# Interface substitutions in a nanobody designed against ribosomal protein bS6

The binder covers a β-sheet face of small ribosomal subunit protein bS6 from unclassified Chloroflexota, together with adjoining loops and part of a helix. This surface mixes aliphatic and aromatic side chains with charged ones.

Target sequence: MANRPYELMYLIQPGADEERLGAVSERIQSTITSLGGAVQKVVPPVRRRLAYEIGRHREGQYQVMEFTLPTEQARELDRTIKLTEDILRHLVVRRDGSKKEG

Starting nanobody (VHH): QLQLVESGGGLVQAGGSLRLSCTASGRAMLMGWFRQGPGKEREFVARIFGFTGVTYYADSVKGRFTISRDNAKNTLYLQMNSLKSEDTAVYYCAAIAESGTVDPNDFSSWGKGTRVTVSS

This is the structural model for those sequences.
């Protein structure tokens, strides 16, 4: 019922330029807000060599977001992320133990 | 799916330090430490994203605990400093291998735990 704290990490293909990274980030933030959540922190994207190959890529760009979201909306957010072409991997993680600071 | 084996637990005096290790059988998108104190539910301690190294900590351990990972060895570490009696618990390593949503208590792989006892 109440909004809960979440973290999102997602990996973007290495060929995405700054404009595309921004568009992906903005879409996700807008989705969070439209689902009744609030974005708390967006960590700037970081290009990094992957510890192992993902989808034939040995590099990728990562972005991390912290946000709140109604728990029942996490699956719809997950679905939106899965439909985003440039995203290779993602995790939407609910924080455990948050009782009030949400 | 992933097998996780913790080590490094033991008895330590308050104010002391201890380093836990967790060896994984393979790679994970996310790894973390949880703990369960006597008569309490299991609680989150820290997590690290496997590809990026980005970390997150429970408020109760910020500034005292440091999570890290050696990707070449598939080994997760928890450096615990300034230990307090309330840190006494069985510490569990946990991991997630696939994309999706994650409940804090719904990691896909768990170790058997290593006991840490902090004496006053």
């Amino acid at each position: 019922m109440a909004n809960r704290p979440y973290e999102l990490m997602y990996l973007i293909q290495p060929g995405a330029d700054e404009e595309r990274l921004g568009a992906v980030s903005e879409r996700i933030q807008s989705t969070i807000t439209s689902l009744g959540g609030a974005v708390q922190k967006v960590v700037p994207p970081v290009r990094r060599r992957l510890a192992y190959e993902i989808g034939r890529h040995r590099e990728g760009q990562y972005q991390v977001m912290e946000f709140t979201l109604p728990t029942e909306q996490a699956r719809e957010l997950d679905r939106t992320i899965k439909l985003t072409e440039d995203i290779l991997r993602h995790l939407v993680v609910r924080r455990d133990g948050s009782k009030k600071e949400g | 799916q992933l097998q996780l084996v913790e080590s490094g637990g033991g008895l330590v005096q308050a104010g002391g330090s201890l380093r836990l290790s967790c060896t994984a059988s393979g790679r994970a998108m996310l790894m973390g430490w949880f703990r369960q104190g006597p008569g309490k539910e299991r609680e989150f301690v820290a997590r690290i994203f496997g590809f990026t190294g980005v970390t997150y900590y429970a408020d109760s351990v910020k500034g005292r605990f440091t999570i890290s990972r050696d990707n070449a060895k598939n080994t997760l570490y928890l450096q615990m400093n300034s230990l307090k009696s309330e840190d006494t618990a069985v510490y569990y390593c946990a991991a997630i291998a696939e994309s999706g949503t994650v409940d804090p208590n719904d990691f896909s792989s768990w170790g058997k735990g290593t006991r840490v006892t902090v004496s006053s």

Every structure and effect described here is predicted, and none is measured. Residues are numbered sequentially along each chain, not by an antibody scheme, and belong to the binder unless assigned to the target. Each mutant is made from and compared with the baseline, the best design up to that point.

1. Met29Ile, Leu30Ser, Phe51Tyr and Val54Gly together give much lower predicted affinity. In the baseline, Met29 and Leu30 rest on target Leu91, and Phe51 lies against target Tyr52 and Ile54. Serine may weaken this nonpolar cover, but the mutant cannot be placed reliably, so the cause is unresolved.

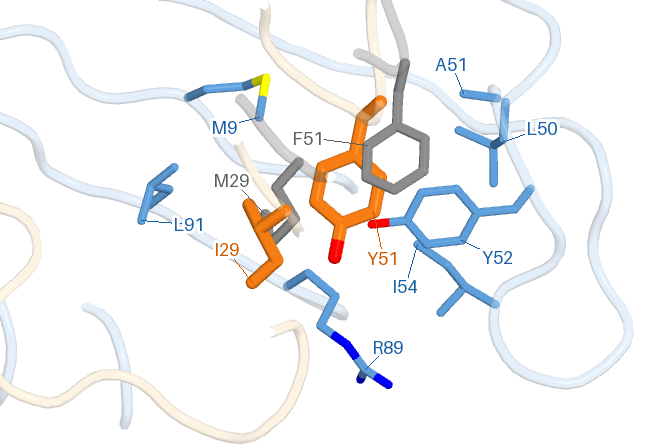
Phe51Tyr and Met29Ile near target Tyr52, Ile54 and Leu91, with old side chains gray, new ones orange and target residues blue. Dashes in these pictures mark polar contacts in a single prediction; some don't hold up in repeat predictions, and the text doesn't count them.

2. Arg47Gly, Gly53Asn, Thr101Pro and Pro104Val are predicted to destabilize the complex. The binding geometry is uncertain, although glycine cannot keep the salt bridge from Arg47 to target Glu7. Proline might also distort the loop where Thr101 meets target Ala74, Asp78 and Val92.

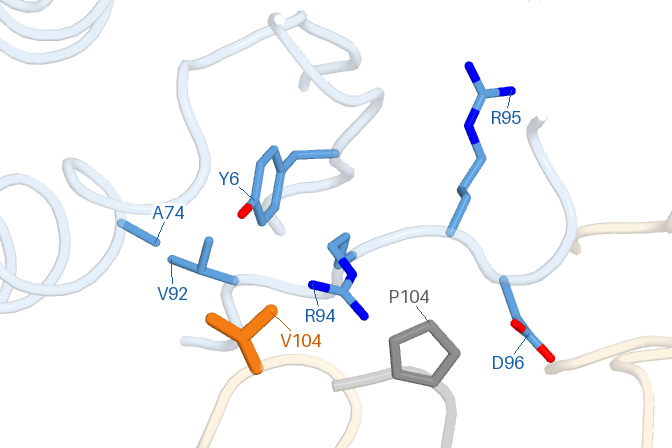
Pro104Val, overlaid on the baseline pose, near target Arg94, Arg95 and Asp96.

3. With Arg27Glu, Arg47Gly, Gly53Phe and Tyr56Ile, predicted affinity is lower. The substitutions replace two partners of target Glu7, Arg47 and Tyr56, and reverse a charge beside target Tyr52. No dependable structure shows which change matters.

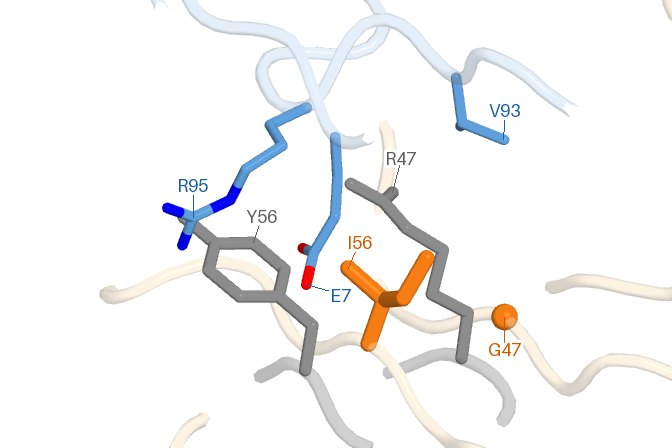
Tyr56Ile and Arg47Gly with target Glu7, Val93 and Arg95.

4. Pro104Glu is predicted to stabilize the complex greatly, and this mutant becomes the baseline. Proline simply rests against target Arg94 and Asp96. Glutamate makes a main-chain hydrogen bond with target Arg94, a salt bridge with target Arg95 and a hydrogen bond to the backbone of target Asp96. Its charge and backbone NH, both absent from proline, probably outweigh the contacts that Thr101 loses with the target helix.

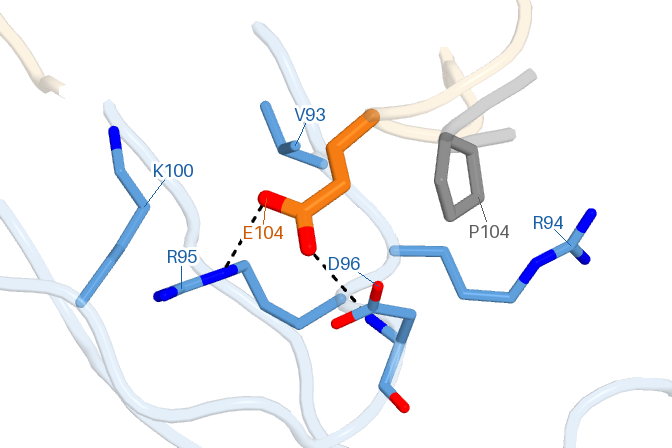
Pro104Glu beside target Arg94, Arg95 and Asp96.

5. Combining Tyr56Phe with Glu104Asp makes predicted affinity much lower. Phe56 still touches target Glu7 but lacks the hydroxyl that bonded to it. Asp104 forms a salt bridge with target Arg94 in place of the whole glutamate network, suggesting that reach matters as well as charge, though either substitution could be responsible.

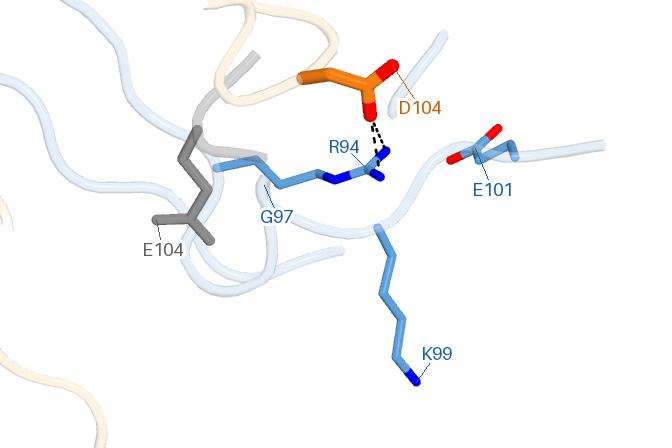
Glu104Asp near target Arg94, with the old binder overlaid on the new pose.

6. Thr101Arg with Val102Ile is predicted to destabilize the complex severely. In the baseline, Thr101 touches target Val92, and Val102 pairs with the backbone of target Val92 and Arg94. A long arginine may fit poorly here, but the model offers no trustworthy arrangement to confirm this.

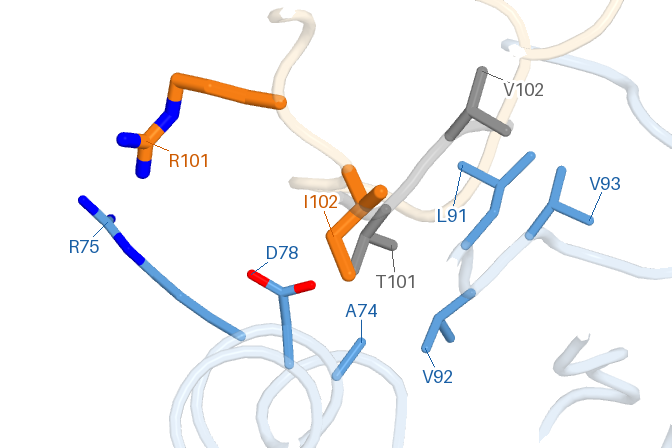
Val102Ile and Thr101Arg near target Asp78, Val92 and Val93.

7. For Ser99Gly alone, predicted affinity is lower. Serine lies against target His90 and hydrogen-bonds to its backbone, whereas glycine only grazes target His90 and Leu91. The loop probably loses an anchor while becoming more flexible.

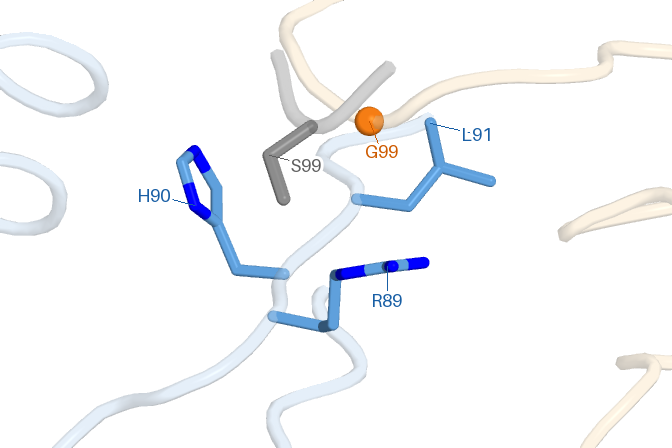
Ser99Gly beside target Arg89, His90 and Leu91.

8. Met29Asp gives much lower predicted affinity. Methionine spreads across target Arg89, His90 and Leu91, while aspartate forms a salt bridge with target Arg89 and a hydrogen bond to target Tyr52. These polar contacts apparently fail to repay the lost packing and the cost of stripping water from a carboxylate.

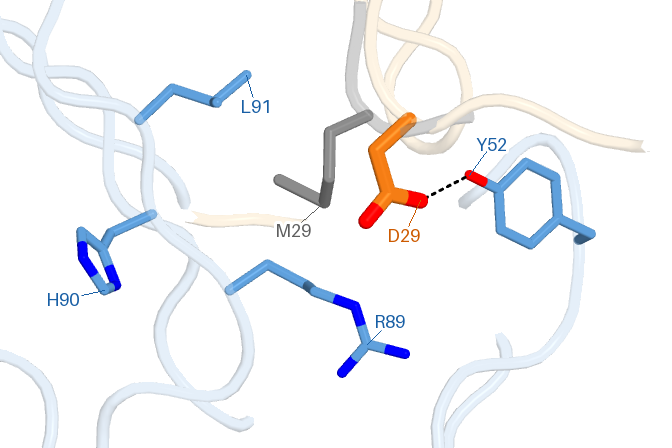
Met29Asp among target Tyr52, Arg89, His90 and Leu91.

9. Leu30Phe and Gly50Gln are together predicted to destabilize the complex. Phe30 keeps the contact with target Leu91 and adds target Met9, but Phe49 loses both and meets target Tyr62 instead. The two rings may compete for one patch. Gln50, like glycine, hardly reaches the target.

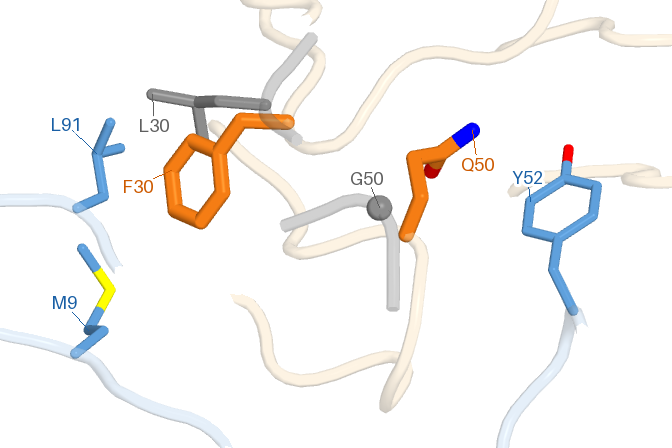
Leu30Phe and Gly50Gln with target Met9, Tyr52 and Leu91.

10. When Phe49Leu accompanies Ser99Leu, predicted affinity is lower. The binder shifts, and Leu49 retains target Met9 while exchanging target Leu91 for Tyr62. Leu99 has no hydroxyl to bond with target His90 and finds no lasting partner. A new salt bridge from Glu98 to target Arg89 seems insufficient compensation.

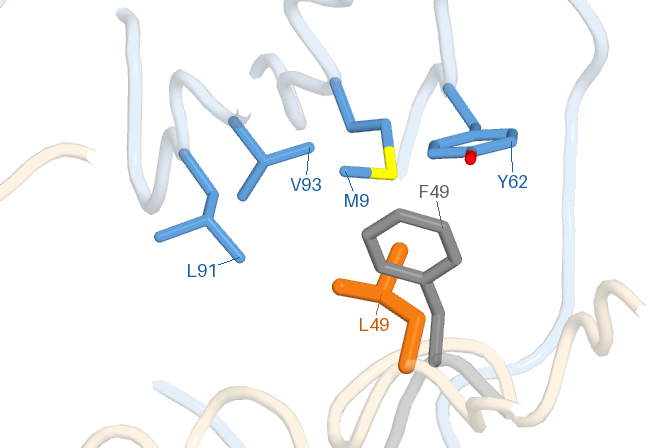
Phe49Leu near target Met9, Tyr62 and Leu91.

11. Met29Ile, Phe49Leu, Thr52Ser and Ser99Gly are predicted to destabilize the complex strongly. Ile29 keeps only target Leu91 of methionine's partners, Leu49 leaves that residue, and Gly99 loses the bond to target His90. Ser52 preserves a backbone hydrogen bond to target Arg48 but no longer touches target Met9. Several losses plausibly accumulate.

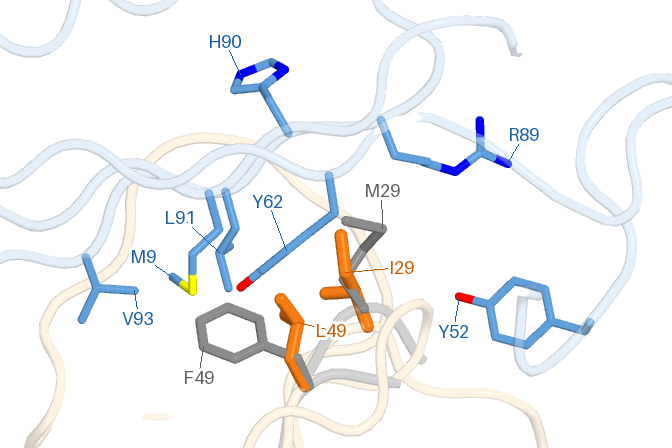
Met29Ile and Phe49Leu with target Met9, Tyr62, Arg89 and Leu91.

12. With just Met29Ile and Ser99Gly, predicted affinity is much lower. The penalty exceeds that of Ser99Gly alone, implicating isoleucine, whose branch near the backbone may suit this site poorly. Ile29 again misses target Arg89 and His90, and both Gly99 and Gly100 now lack hydrogen bonds to that histidine.

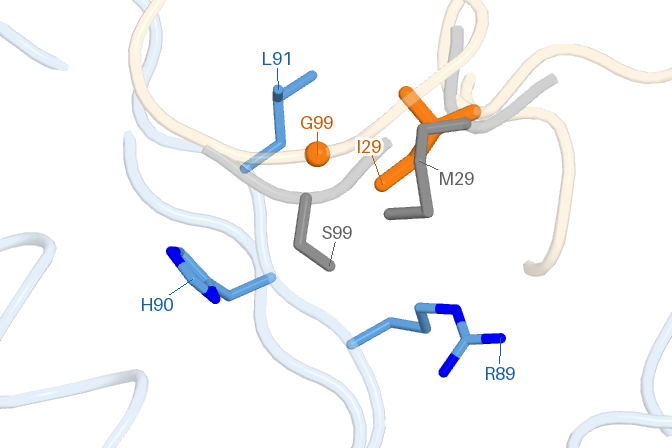
Met29Ile and Ser99Gly along target Arg89, His90 and Leu91.

13. Gly50Ile with Thr101Val gives higher predicted affinity, and both substitutions enter the baseline. Ile50 settles against target Tyr52, which glycine scarcely reached. Val101, with a methyl in place of threonine's hydroxyl, keeps target Val92 and adds Ala74 and Asp78 of the target helix. Either gain in packing could explain the result.

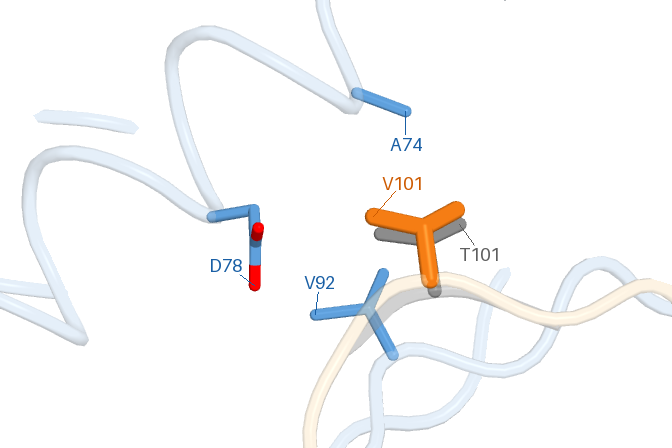
Thr101Val with target Ala74, Asp78 and Val92.

14. The pair Met29Glu and Val101Leu is predicted to destabilize the complex. Glu29 trades methionine's broad packing for a salt bridge with target Arg89, whereas Leu101 retains valine's partners and adds target Arg75. The resemblance to Met29Asp makes position 29 the likelier cause.

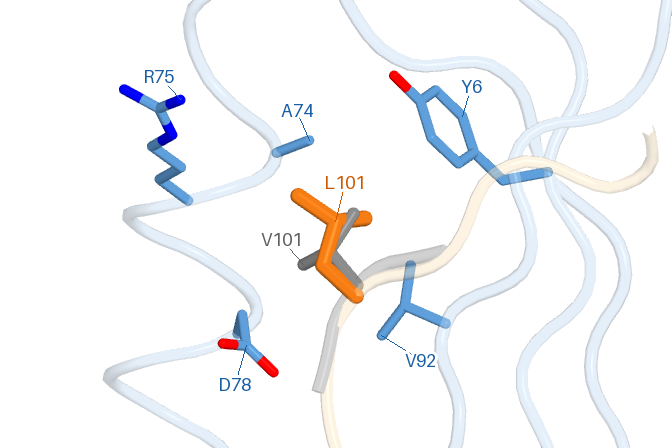
Val101Leu near target Ala74, Arg75, Asp78 and Val92.

15. Met29Leu, Phe51Ala, Ile96Val and Ser108Pro are predicted to stabilize the complex, and all are carried forward. Leu29 maintains packing against target Arg89 and Leu91. Binder Ala51 gives up target Ile54, stays against target Tyr52 and gains a main-chain hydrogen bond with target Ala51. Val96 remains marginal to the interface and Pro108 makes no persistent contact, while Glu104 regains its salt bridge with target Arg95. No single substitution can be credited.

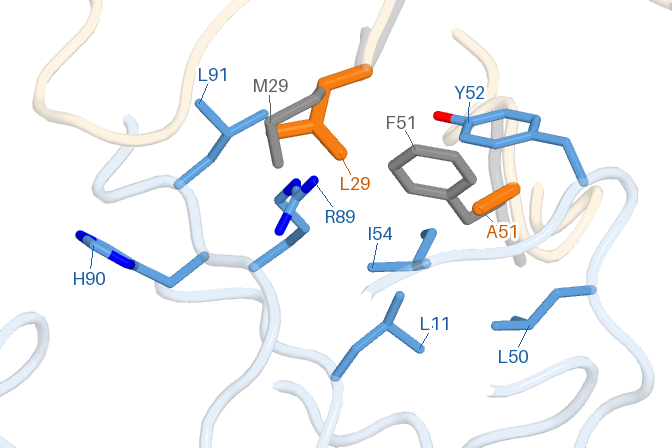
Phe51Ala and Met29Leu near target Tyr52, Ile54, Arg89 and Leu91.

16. Glu98Tyr and Val102Ile leave predicted affinity essentially unchanged, and the baseline stands. Position 98 still only brushes target Leu91, and Ile102 reproduces valine's backbone pairing and its contact with target Val93. This tolerance points toward Thr101Arg as the liability in mutant 6, although the backgrounds differ.

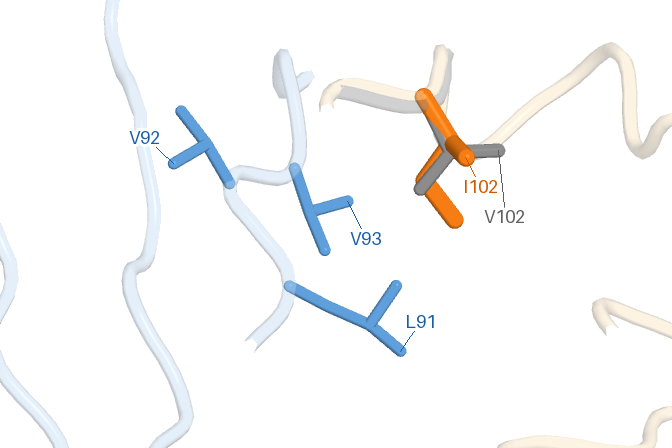
Val102Ile alongside target Leu91, Val92 and Val93.

17. With Phe49Arg, Ser99Arg, Val101Pro and Asp103Asn, predicted affinity is much lower. No reliable pose emerges, so explanations rest on chemistry. Arg49 brings charge to a position that faced target Met9 and Tyr62, proline constrains the pairing loop, and Asn103 cannot sustain the salt bridge with target Arg94.

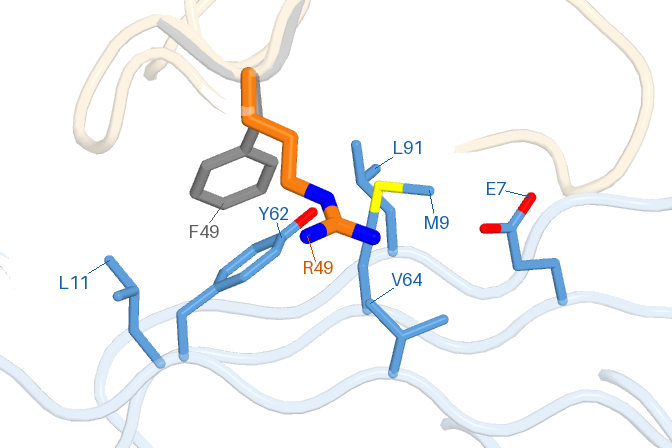
Phe49Arg, overlaid on the baseline pose, near target Met9, Tyr62 and Leu91.

18. Leu30Tyr plus Ser99Arg is predicted to destabilize the complex. Tyr30 adds contact with target Met9, and Arg99 reaches target Lys82 and hydrogen-bonds to target His90. However, Leu29 leaves target Leu91 and Gly100 loses its main-chain bond with target His90, suggesting that the larger side chains displace their neighbours.

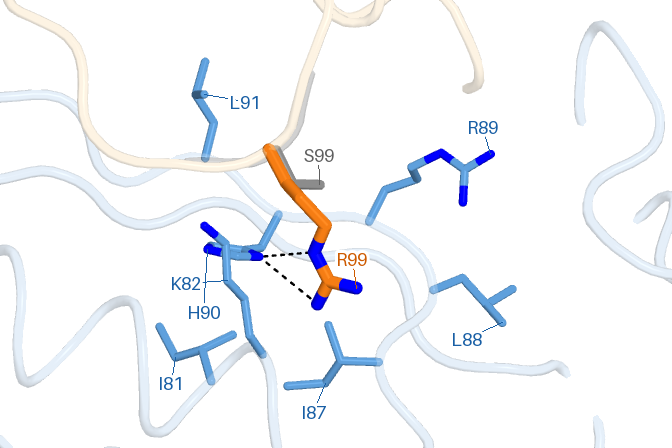
Ser99Arg near target Lys82 and His90.

19. Phe49Met with Val102Gln yields lower predicted affinity. Met49 holds target Met9 and exchanges target Tyr62 for Leu91. Gln102 retains the backbone pairing but loses valine's packing against target Val93, which probably prefers a nonpolar partner. The two effects cannot be separated.

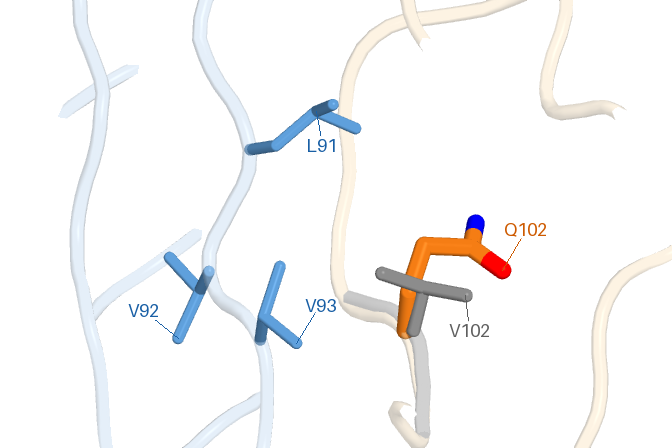
Val102Gln beside target Leu91, Val92 and Val93.

Mutant 15 is the best design overall, with much higher predicted affinity than the starting nanobody. It carries Met29Leu, Gly50Ile, Phe51Ala, Ile96Val, Thr101Val, Pro104Glu and Ser108Pro, and its interface is modelled with confidence.

Final sequence: QLQLVESGGGLVQAGGSLRLSCTASGRALLMGWFRQGPGKEREFVARIFIATGVTYYADSVKGRFTISRDNAKNTLYLQMNSLKSEDTAVYYCAAVAESGVVDENDFPSWGKGTRVTVSS

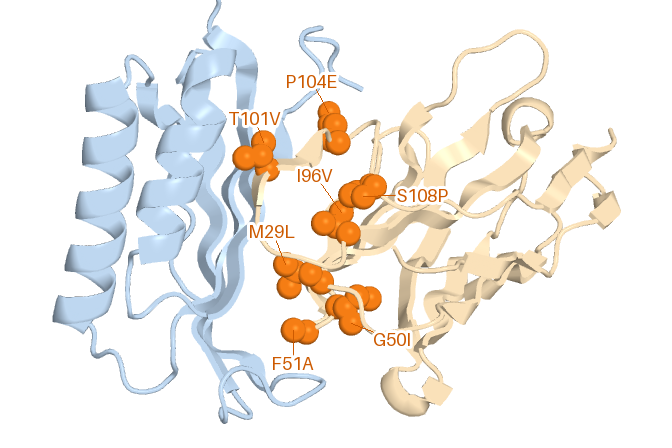
The whole final complex, with the target pale blue, the binder pale orange and side chains that differ from the start as orange spheres.

The predictions favor a binder whose residues 99 to 104 follow the target from His90 to Asp96, pairing backbone to backbone through Gly100, Val102 and Glu104. Serine suits position 99, valine suits 101, and valine or isoleucine suits 102, while Asp103 meets target Arg94. Glutamate at 104, reaching target Arg95, provides the clearest single gain in predicted affinity.

Across the sheet, the models favor nonpolar cover: leucine or methionine at 29 against target Arg89 and Leu91, leucine at 30, and phenylalanine at 49 over target Met9 and Tyr62. Arg47 complements target Glu7, and isoleucine at 50 and alanine at 51 fit beside the loop bearing target Tyr52. Only positions 29, 99 and 104 are tested alone, so the other preferences are less certain. The predictions argue against acidic residues or isoleucine at 29 and against losing the Ser99 hydroxyl. More tentatively, they disfavor aromatic rings at 30, proline or arginine at 101, and glutamine at 102. On this surface, an added contact is seldom expected to help if it costs existing packing or backbone pairing.